Engineer: How does an antibody grip a surface where arginines surround exposed aromatic rings and a stretch of loop backbone? That is the problem posed by this site on a TfoX-like protein from Rhodospirillales.

The target sequence: MSTPLGSLKNIGPATIRQLQEVGIADADALRSLGAVATYRRLKHAFPDQVTLTMAYALEGALLDCHWNRLPPERREYIRSTLRGA

The starting design: VH: QVQLVQSGAEVKKPGSSVKVSCRASGGTLNNLAFSWVRQAPGQGLEWMGGINEMFGETHYAQKFQGRVTITADASTSTAYMELSSLRSEDTAVYYCARIGFIDDEDSGRVLELLLYWGQGTLVTVSS VL: AIRMTQSPSSVSASVGDRVTITCRASQSIGTALAWYQQKPGKAPKLLIYSASKLQSGVPSRFSGSGSGTDFTLTISSLQPEDFATYYCQQLYTEESTFGPGTKVDIK

Co-folded model of the target and the binder:
Amino acid sequence: MSTPLGSLKNIGPATIRQLQEVGIADADALRSLGAVATYRRLKHAFPDQVTLTMAYALEGALLDCHWNRLPPERREYIRSTLRGA
Amino acid sequence: QVQLVQSGAEVKKPGSSVKVSCRASGGTLNNLAFSWVRQAPGQGLEWMGGINEMFGETHYAQKFQGRVTITADASTSTAYMELSSLRSEDTAVYYCARIGFIDDEDSGRVLELLLYWGQGTLVTVSS
Amino acid sequence: AIRMTQSPSSVSASVGDRVTITCRASQSIGTALAWYQQKPGKAPKLLIYSASKLQSGVPSRFSGSGSGTDFTLTISSLQPEDFATYYCQQLYTEESTFGPGTKVDIK
């Protein structure tokens, strides 16, 4: 039994449809790929719609934490990792 | 460029409801977050609420909780605000605004700025 | 909800004057504050975000300062197009709130 994306914090219906379109069908798939790699797929597929805040939302979903309440070190990790791409 | 075009002025009777639309062009609403702000004649700005369909969030100012409903339709790139049980005090210009997200390291928060505004919709409530 | 106040409620000023408007929050909001300009019959326009950062396209005569509970907007040399009403907005909580506004009129 797979855990549905909709059970995750920060993940609304529009994000679920985008995740499914890029091959992320459930929470286990999201966790396996990780927030940054998932963000890169979404940004590539939907460049005008996806911003850095989505990366925070995905990380928060994996940490069960609201996207605007991520610890500062997690926000910096995401920003620095995306710069290293 | 993103433009916000709102539905036209309305005249309503007390006790009725009004639904104001806000169509975004130059993007899809699926990835946009919107706020609604009203302004009574000669008065200041009053934040009513906002919606973010990507994160499944809707928030209302406590003053309007129970009377306001904010929704969005991704297929038409349109946000809606419905205000029920209208009173004469609800006479105002109703603005929609598109939220821009700014990662603000100084505050440690992402700020939700009202970057683009619709032209406003006058709703008049009179008996 | 966080209550916002502004002072003065209005000011009469001449072109070339320095104008200072203050905004106070009922609790600390850090730097999560924006300033808007509104002219009669028009939608508001964002001027300042994060208390002190100038929005793109806004003239450098506008500046903002403050943190915590006390904030200021300064117009260093008032121009004819600056006669308007100015609002602060706190962005700290999900229930955002505006100040009551400060009207800047021709003296």
């Amino acid at each position: 039994m797979s855990t549905p994306l909709g059970s995750l914090k920060n993940i609304g219906p529009a994000t679920i449809r985008q995740l499914q379109e890029v091959g992320i069908a459930d929470a286990d798939a999201l966790r396996s790929l990780g927030a940054v790699a998932t963000y890169r797929r979404l940004k590539h597929a939907f460049p005008d719609q996806v911003t850095l805040t989505m990366a925070y939302a995905l990380e928060g979903a994996l940490l069960d934490c609201h996207w605007n309440r991520l610890p500062p070190e997690r926000r910096e990790y995401i920003r620095s990792t995306l710069r290293g791409a | 460029q993103v433009q916000l075009v709102q539905s036209g002025a309305e005249v309503k009777k007390p006790g009725s409801s009004v639904k104001v639309s806000c169509r975004a062009s130059g993007g899809t609403l699926n990835n946009l977050a919107f706020s609604w702000v009203r302004q009574a004649p000669g008065q200041g700005l009053e934040w009513m609420g906002g919606i973010n369909e990507m994160f499944g969030e809707t928030h209302y100012a406590q003053k309007f909780q129970g009377r306001v409903t904010i929704t969005a339709d991704a297929s038409t790139s349109t946000a809606y605000m419905e205000l029920s049980s209208l009173r004469s005090e609800d006479t105002a210009v109703y603005y929609c605004a598109r939220i821009g997200f700014i990662d603000d390291e100084d505050s440690g928060r992402v700020l939700e700025l009202l970057l683009y505004w619709g032209q406003g919709t006058l709703v008049t409530v009179s008996s | 909800a966080i209550r916002m106040t502004q002072s003065p409620s209005s000011v009469s000023a001449s072109v070339g004057d320095r104008v200072t408007i203050t905004c106070r929050a009922s609790q600390s909001i850090g730097t999560a504050l924006a300033w808007y300009q509104q002219k009669p019959g028009k939608a508001p326009k964002l001027l300042i975000y994060s208390a002190s950062k100038l929005q793109s396209g806004v003239p450098s005569r506008f500046s903002g300062s403050g943190s915590g509970t006390d904030f200021t907007l300064t117009i260093s040399s008032l121009q004819p197009e600056d006669f308007a009403t100015y609002y602060c907005q706190q962005l700290y909580t999900e229930e955002s709130t505006f100040g009551p506004g400060t009207k800047v009129d021709i003296k």

Analyst: It has to accommodate charged, greasy and hydrogen-bonding groups close together. Every structure and binding outcome here is computed, with nothing measured. HC and LC mark the antibody's heavy and light chains, each numbered sequentially; residues without a chain label are the target's.

Engineer: HC Glu57 hydrogen-bonds to His66 and Trp67, HC Phe101 rests on Trp67, and HC Arg109 sits near the like-charged Arg69. What do Glu57Asp, Phe101Leu and Arg109Phe do together?

Analyst: Predicted affinity is about the same, so the start remains the working design. HC Asp57 keeps the hydrogen bonds, HC Leu101 meets Thr53, and HC Phe109 meets Asn68. Losing LC Glu94's salt bridge to Arg69 may offset any relief from repulsion.

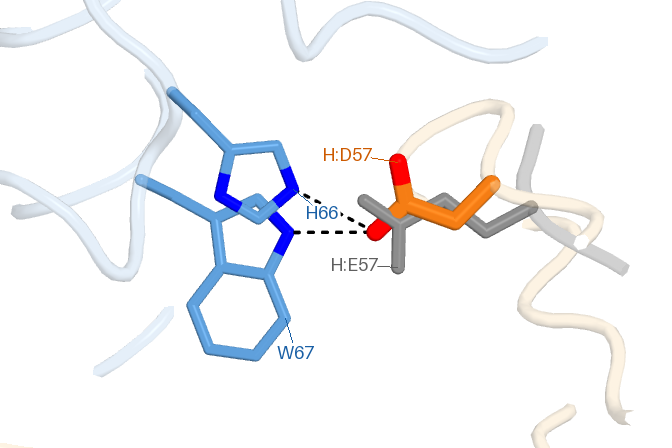
HC Glu57Asp beside target His66 and Trp67, with the old side chain gray, the new one orange and target residues blue. These views use one predicted model apiece and draw its polar contacts as dashes; the text follows the consensus of the predictions, so the two can differ.

Engineer: HC Gly108 only grazes Arg75. What about Gly108Leu?

Analyst: This variant is a better predicted binder and becomes the working design. The leucine just brushes Pro72 and Arg75, which explains little; replacing glycine may stiffen the loop.

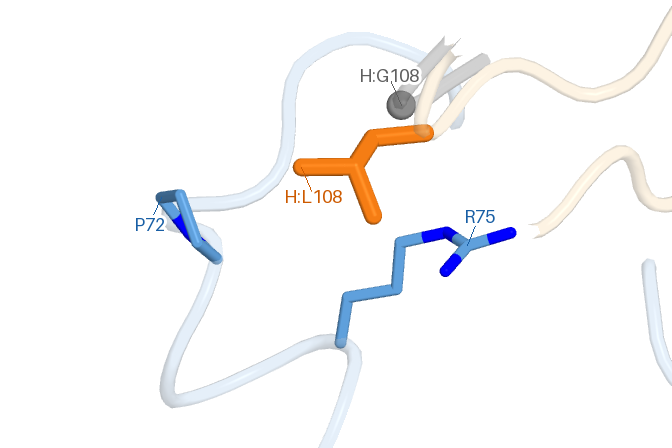
HC Gly108Leu with target Pro72 and Arg75.

Engineer: Suppose that leucine changes through HC Leu108Asp, while LC Glu94Val replaces Arg69's salt-bridge partner?

Analyst: Predicted affinity is essentially unchanged, and neither is kept. HC Asp108 and HC Ser107 form backbone hydrogen bonds with Arg75, perhaps balancing the loss of the Arg69 bridge and of HC Glu105's bridge to Arg79.

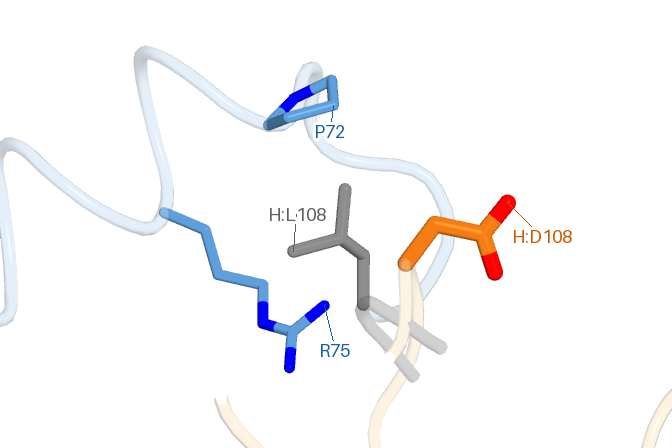
HC Leu108Asp with target Pro72 and Arg75.

Engineer: HC Thr28 lies against Asp48. HC Asp103 packs against and hydrogen-bonds to Tyr56, and forms salt bridges with Arg75 and Arg79. How do Thr28Lys and Asp103Gln fare?

Analyst: Predicted affinity is far lower. HC Lys28 still meets Asp48 and HC Gln103 still bonds to Tyr56, but a neutral amide cannot sustain the salt bridges. That is the likely cost, though the substitutions come together.

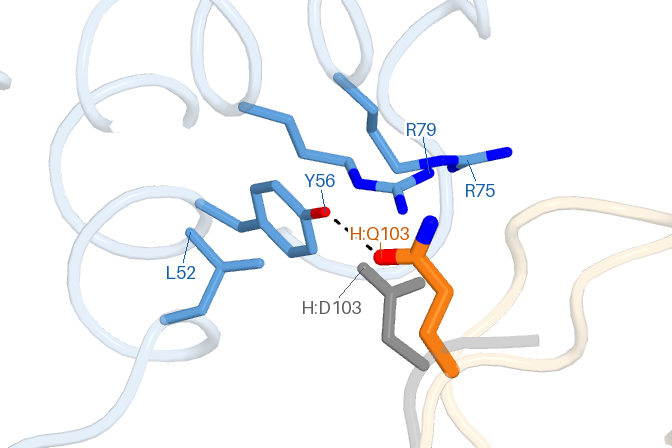
HC Asp103Gln among target Leu52, Tyr56, Arg75 and Arg79.

Engineer: HC Glu53 skims Gly12, Pro13 and Ala14, while HC Phe55 nestles among Asn10, Thr53, Met54, Ala57 and Trp67. What follows from Glu53Pro with Phe55Tyr?

Analyst: The variant is a much poorer predicted binder, with no reliable placement on the target. Proline could distort the loop, or the added hydroxyl could crowd the pocket.

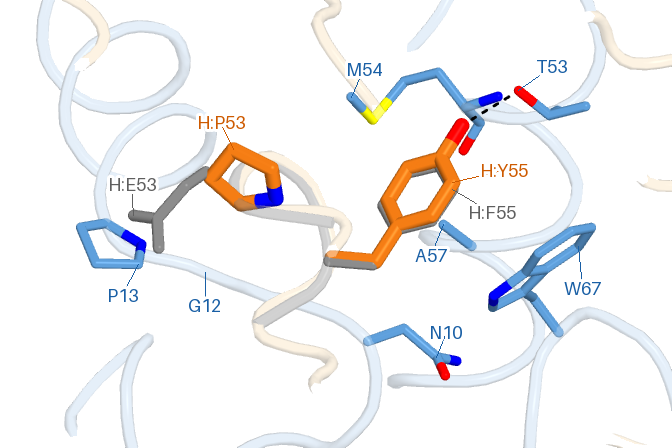
HC Glu53Pro and Phe55Tyr near target Pro13, Met54 and Trp67.

Engineer: And HC Asp103Ser with Arg109Lys, changing the acid between the arginines and the residue lying against Arg69?

Analyst: Predicted affinity decreases. HC Ser103 hardly reaches Tyr56 or Arg79 and makes no salt bridges, the probable cause. HC Lys109 only brushes Asn68 and Arg75.

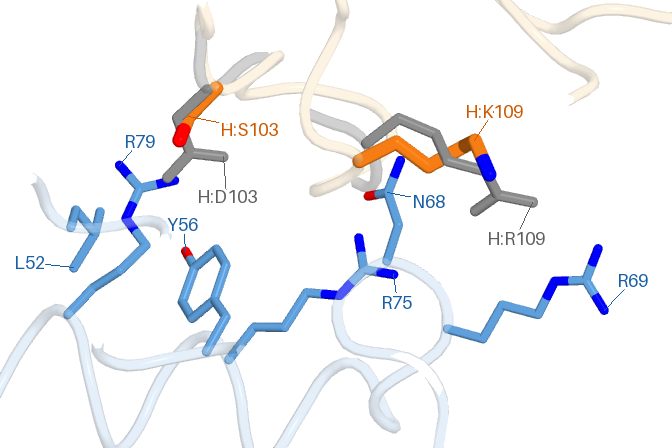
HC Asp103Ser and Arg109Lys with target Tyr56, Arg69, Arg75 and Arg79.

Engineer: What about HC Thr28Leu beside Asp48, Glu53Val by Pro13, and Glu112Val, where the glutamate grazes Trp67?

Analyst: That gives a poorer predicted binder. All three keep similar contacts, and HC Arg109 stops packing against Arg69, leaving no clear explanation.

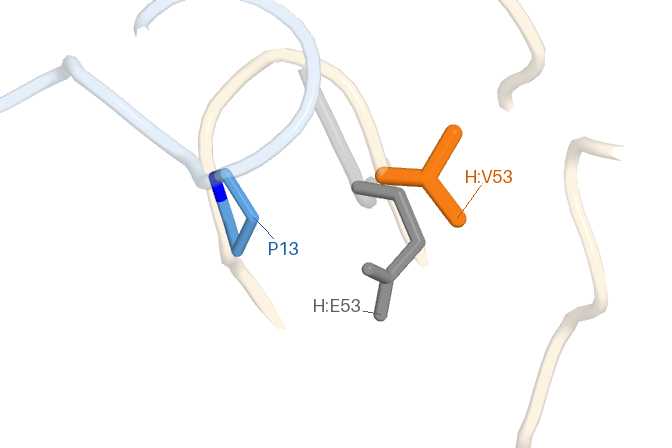
HC Glu53Val beside target Pro13.

Engineer: What does HC Asp103Tyr do alone, at the position linking Tyr56, Arg75 and Arg79?

Analyst: Predicted affinity decreases sharply. The ring lies against Leu52, Tyr56 and Arg79, but the hydrogen bond and salt bridges vanish. This isolated substitution suggests that packing cannot replace a well-placed carboxylate here.

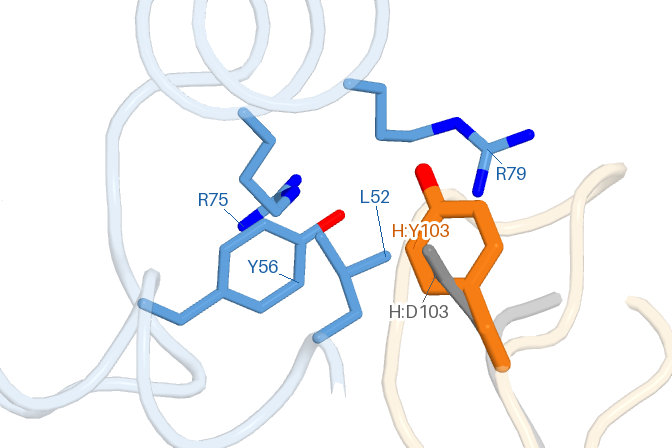
HC Asp103Tyr among target Leu52, Tyr56, Arg75 and Arg79.

Engineer: HC Asn30 lightly touches Gln49, and HC Asp104 and Leu108 lightly touch Arg75. How about Asn30Gln, Asp104Thr and Leu108Ile?

Analyst: Predicted affinity is lower. The replacements also make only glancing contacts. Despite some gains nearby, HC Glu105 loses its bridge to Arg79, and removing an acid near the arginines may hurt too.

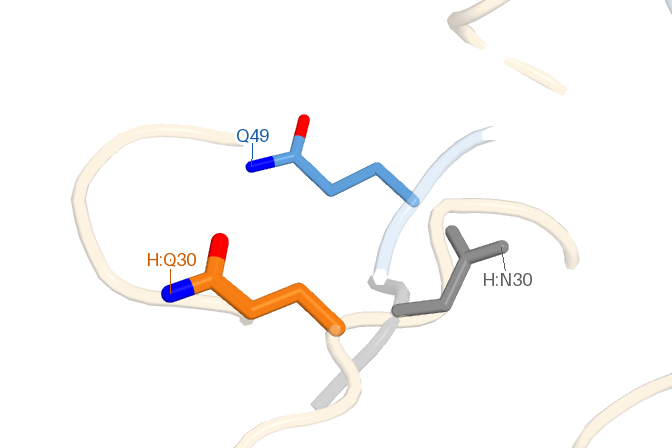
HC Asn30Gln beside target Gln49.

Engineer: HC Gly56 grazes Gly12, and HC Asp103 and Glu105 both pair with Arg79. What happens with Gly56Asp, Asp103Ser and Glu105Thr?

Analyst: Predicted affinity is much lower, and the docking becomes uncertain. Stripping two acids from the arginine patch is a plausible cause, as is adding a side chain near the target's loop.

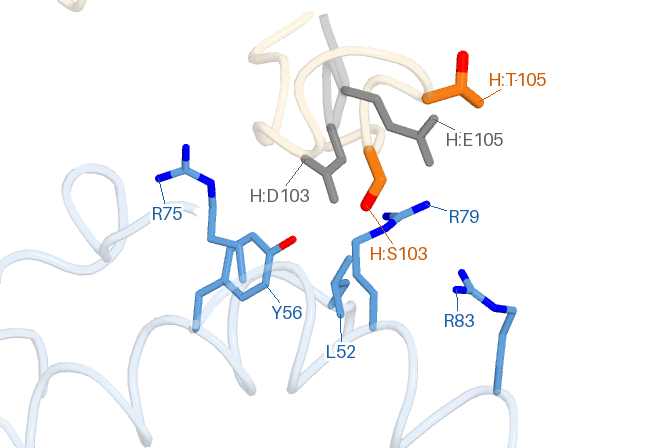
HC Asp103Ser and Glu105Thr with target Tyr56, Arg75, Arg79 and Arg83.

Engineer: HC Val110 sits against Tyr56 and Trp67, with a backbone hydrogen bond to Asn68. What if Val110Ile accompanies HC Glu53Arg, at the position skimming Pro13?

Analyst: The result is a far poorer predicted binder, without a trustworthy bound structure. Either the charge reversal or extra bulk against the aromatic rings could be responsible.

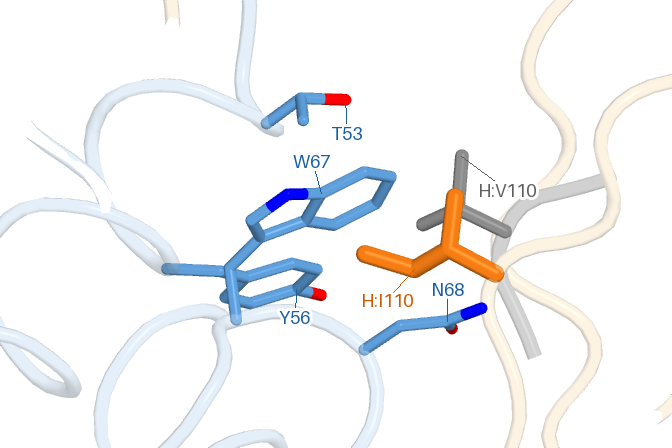
HC Val110Ile with target Thr53, Tyr56, Trp67 and Asn68.

Engineer: HC Phe101 makes light contact with Thr53 and Trp67. How does Phe101Met do alongside HC Asp103Tyr and Leu108Phe, both at positions contacting Arg75?

Analyst: Predicted affinity decreases, though less than with HC Asp103Tyr alone. HC Met101 packs against Thr53 and HC Phe108 against Pro72, perhaps partly compensating for the missing salt bridges.

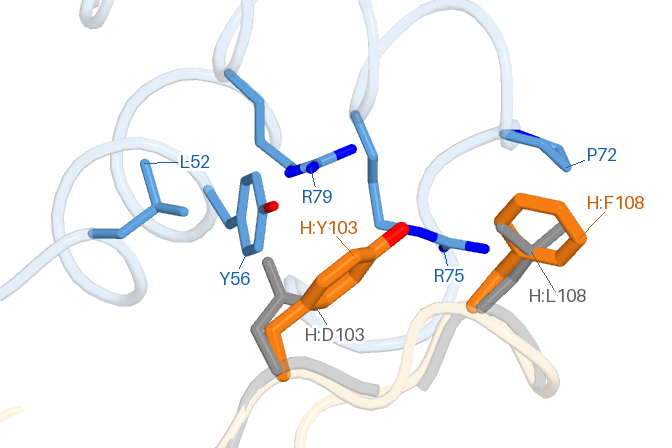
HC Asp103Tyr and Leu108Phe with target Tyr56, Pro72, Arg75 and Arg79.

Engineer: HC Asn52, Ile99 and Leu111 have no lasting contact with the target. What of Asn52Ile, Ile99Val and Leu111Gln?

Analyst: Predicted affinity increases, and all three enter the working design. Only HC Ile52 reaches the target, laying a hydrophobic side chain against Trp67. Nearby, HC Asn31 gains a hydrogen bond to Thr53, HC Phe101 packs against Thr53, and HC Ser107 gains a backbone bond with Arg75. Covering the tryptophan plausibly helps, but the credit is shared.

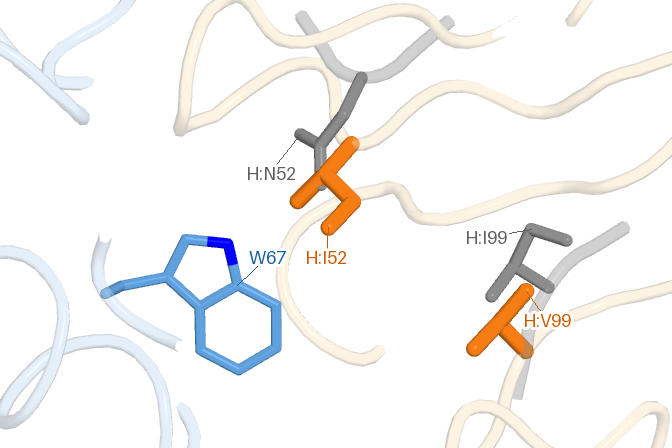
HC Asn52Ile and Ile99Val, with target Trp67.

Engineer: And HC Leu115Asp with LC Ala32Ser, where neither original residue holds a contact?

Analyst: Predicted affinity is higher, so the working design takes both. Neither engages the target, and HC Arg109 loses contact with Asn68. Any benefit is presumably indirect, perhaps through loop shape or overall charge.

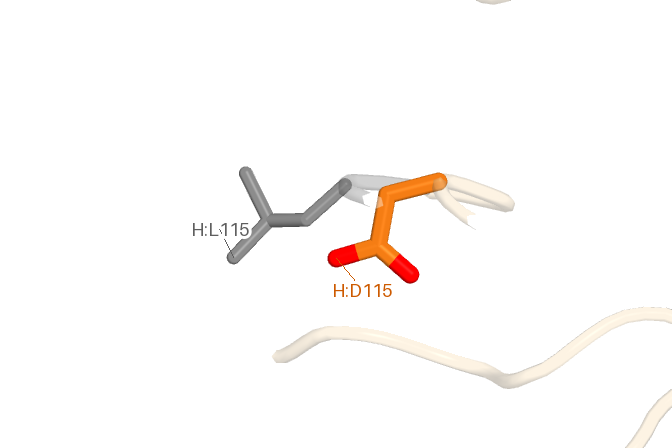
HC Leu115Asp, with no target residue close enough to be drawn.

Engineer: What does HC Phe55Ile do by itself, in the pocket of Asn10, Thr53, Met54, Ala57 and Trp67?

Analyst: It makes a poorer predicted binder. The isoleucine gains a backbone hydrogen bond with Ile11 but loses Thr53 and Met54, suggesting that the ring fills the pocket more completely.

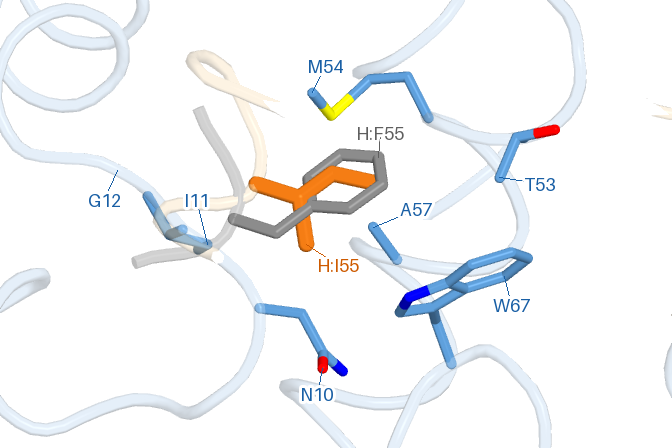
HC Phe55Ile among target Asn10, Ile11, Thr53, Met54, Ala57 and Trp67.

Engineer: HC Leu114 and Asp115 make no stable target contact, while LC Glu94 pairs with Arg69. What about HC Leu114Met and Asp115Ala with LC Glu94Asp?

Analyst: Predicted affinity is lower. The HC positions stay out of contact, and the shorter LC Asp94 loses the bridge. However, earlier variants lose it without a net penalty, so the HC substitutions may matter.

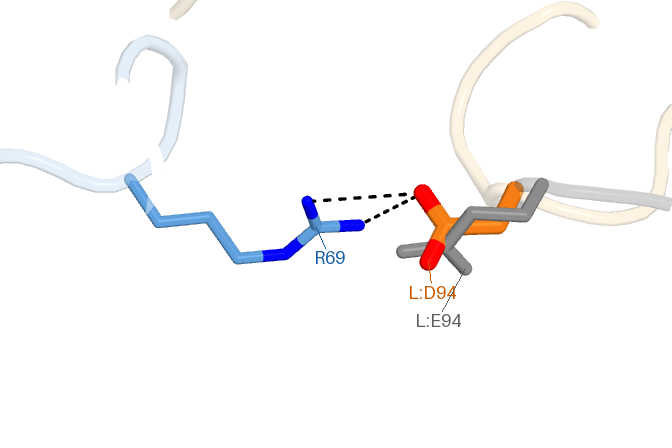
LC Glu94Asp with target Arg69.

Engineer: HC Gly56 brushes Ile11 and Gly12, and HC Arg109 remains near Arg69. How do Gly56Arg and Arg109Glu fare?

Analyst: Predicted affinity decreases greatly. HC Arg56 hydrogen-bonds to the backbone of Gly6, Leu8 and Ile11, while HC Glu109 merely grazes Asn68 and Arg75 and never pairs with Arg69. The contacts leave the drop unexplained, though the turn may need glycine's flexibility.

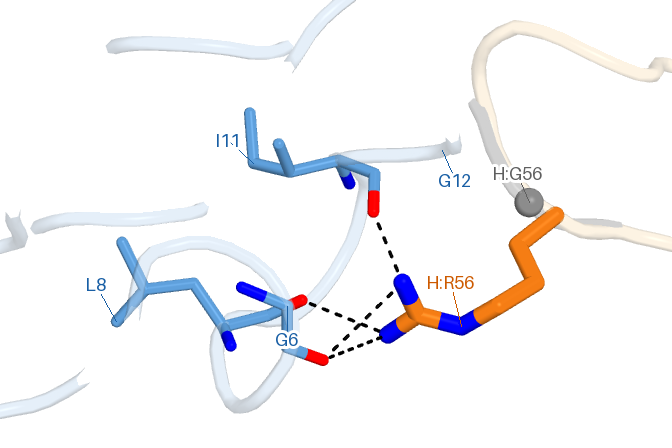
HC Gly56Arg with target Gly6, Leu8, Ile11 and Gly12.

Engineer: Which design comes out best overall?

Analyst: The one carrying HC Asn52Ile, Ile99Val, Gly108Leu, Leu111Gln and Leu115Asp with LC Ala32Ser. It is a far better predicted binder than the start, with a confidently modelled interface.

Its sequence: VH: QVQLVQSGAEVKKPGSSVKVSCRASGGTLNNLAFSWVRQAPGQGLEWMGGIIEMFGETHYAQKFQGRVTITADASTSTAYMELSSLRSEDTAVYYCARVGFIDDEDSLRVQELLDYWGQGTLVTVSS VL: AIRMTQSPSSVSASVGDRVTITCRASQSIGTSLAWYQQKPGKAPKLLIYSASKLQSGVPSRFSGSGSGTDFTLTISSLQPEDFATYYCQQLYTEESTFGPGTKVDIK

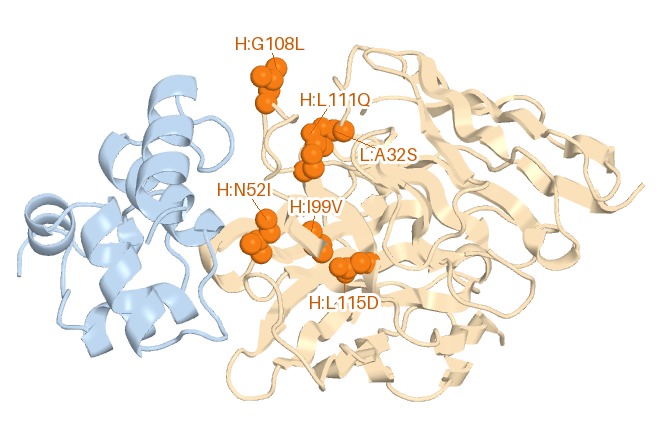
The whole final complex, with the target pale blue, the binder pale orange and side chains that differ from the start as orange spheres.

Engineer: So what does this target want from a binder?

Analyst: The predictions favor aspartate at HC 103, joining Tyr56, Arg75 and Arg79, and phenylalanine at HC 55, filling the pocket beside Trp67. The best design also surrounds Trp67 with hydrophobic HC Ile52, Phe101 and Val110, hydrogen-bonds to His66 and Trp67 through HC Glu57, and pairs backbones between HC Met54 and Gly12. At the edge, HC Glu105 meets Arg83, LC Glu94 meets Arg69, and leucine is preferred to glycine at HC 108.

The predictions argue against neutralizing HC Asp103 or swapping HC Phe55 for a smaller aliphatic residue. Replacing HC Glu53 or Gly56 also looks risky, although those substitutions appear only alongside others.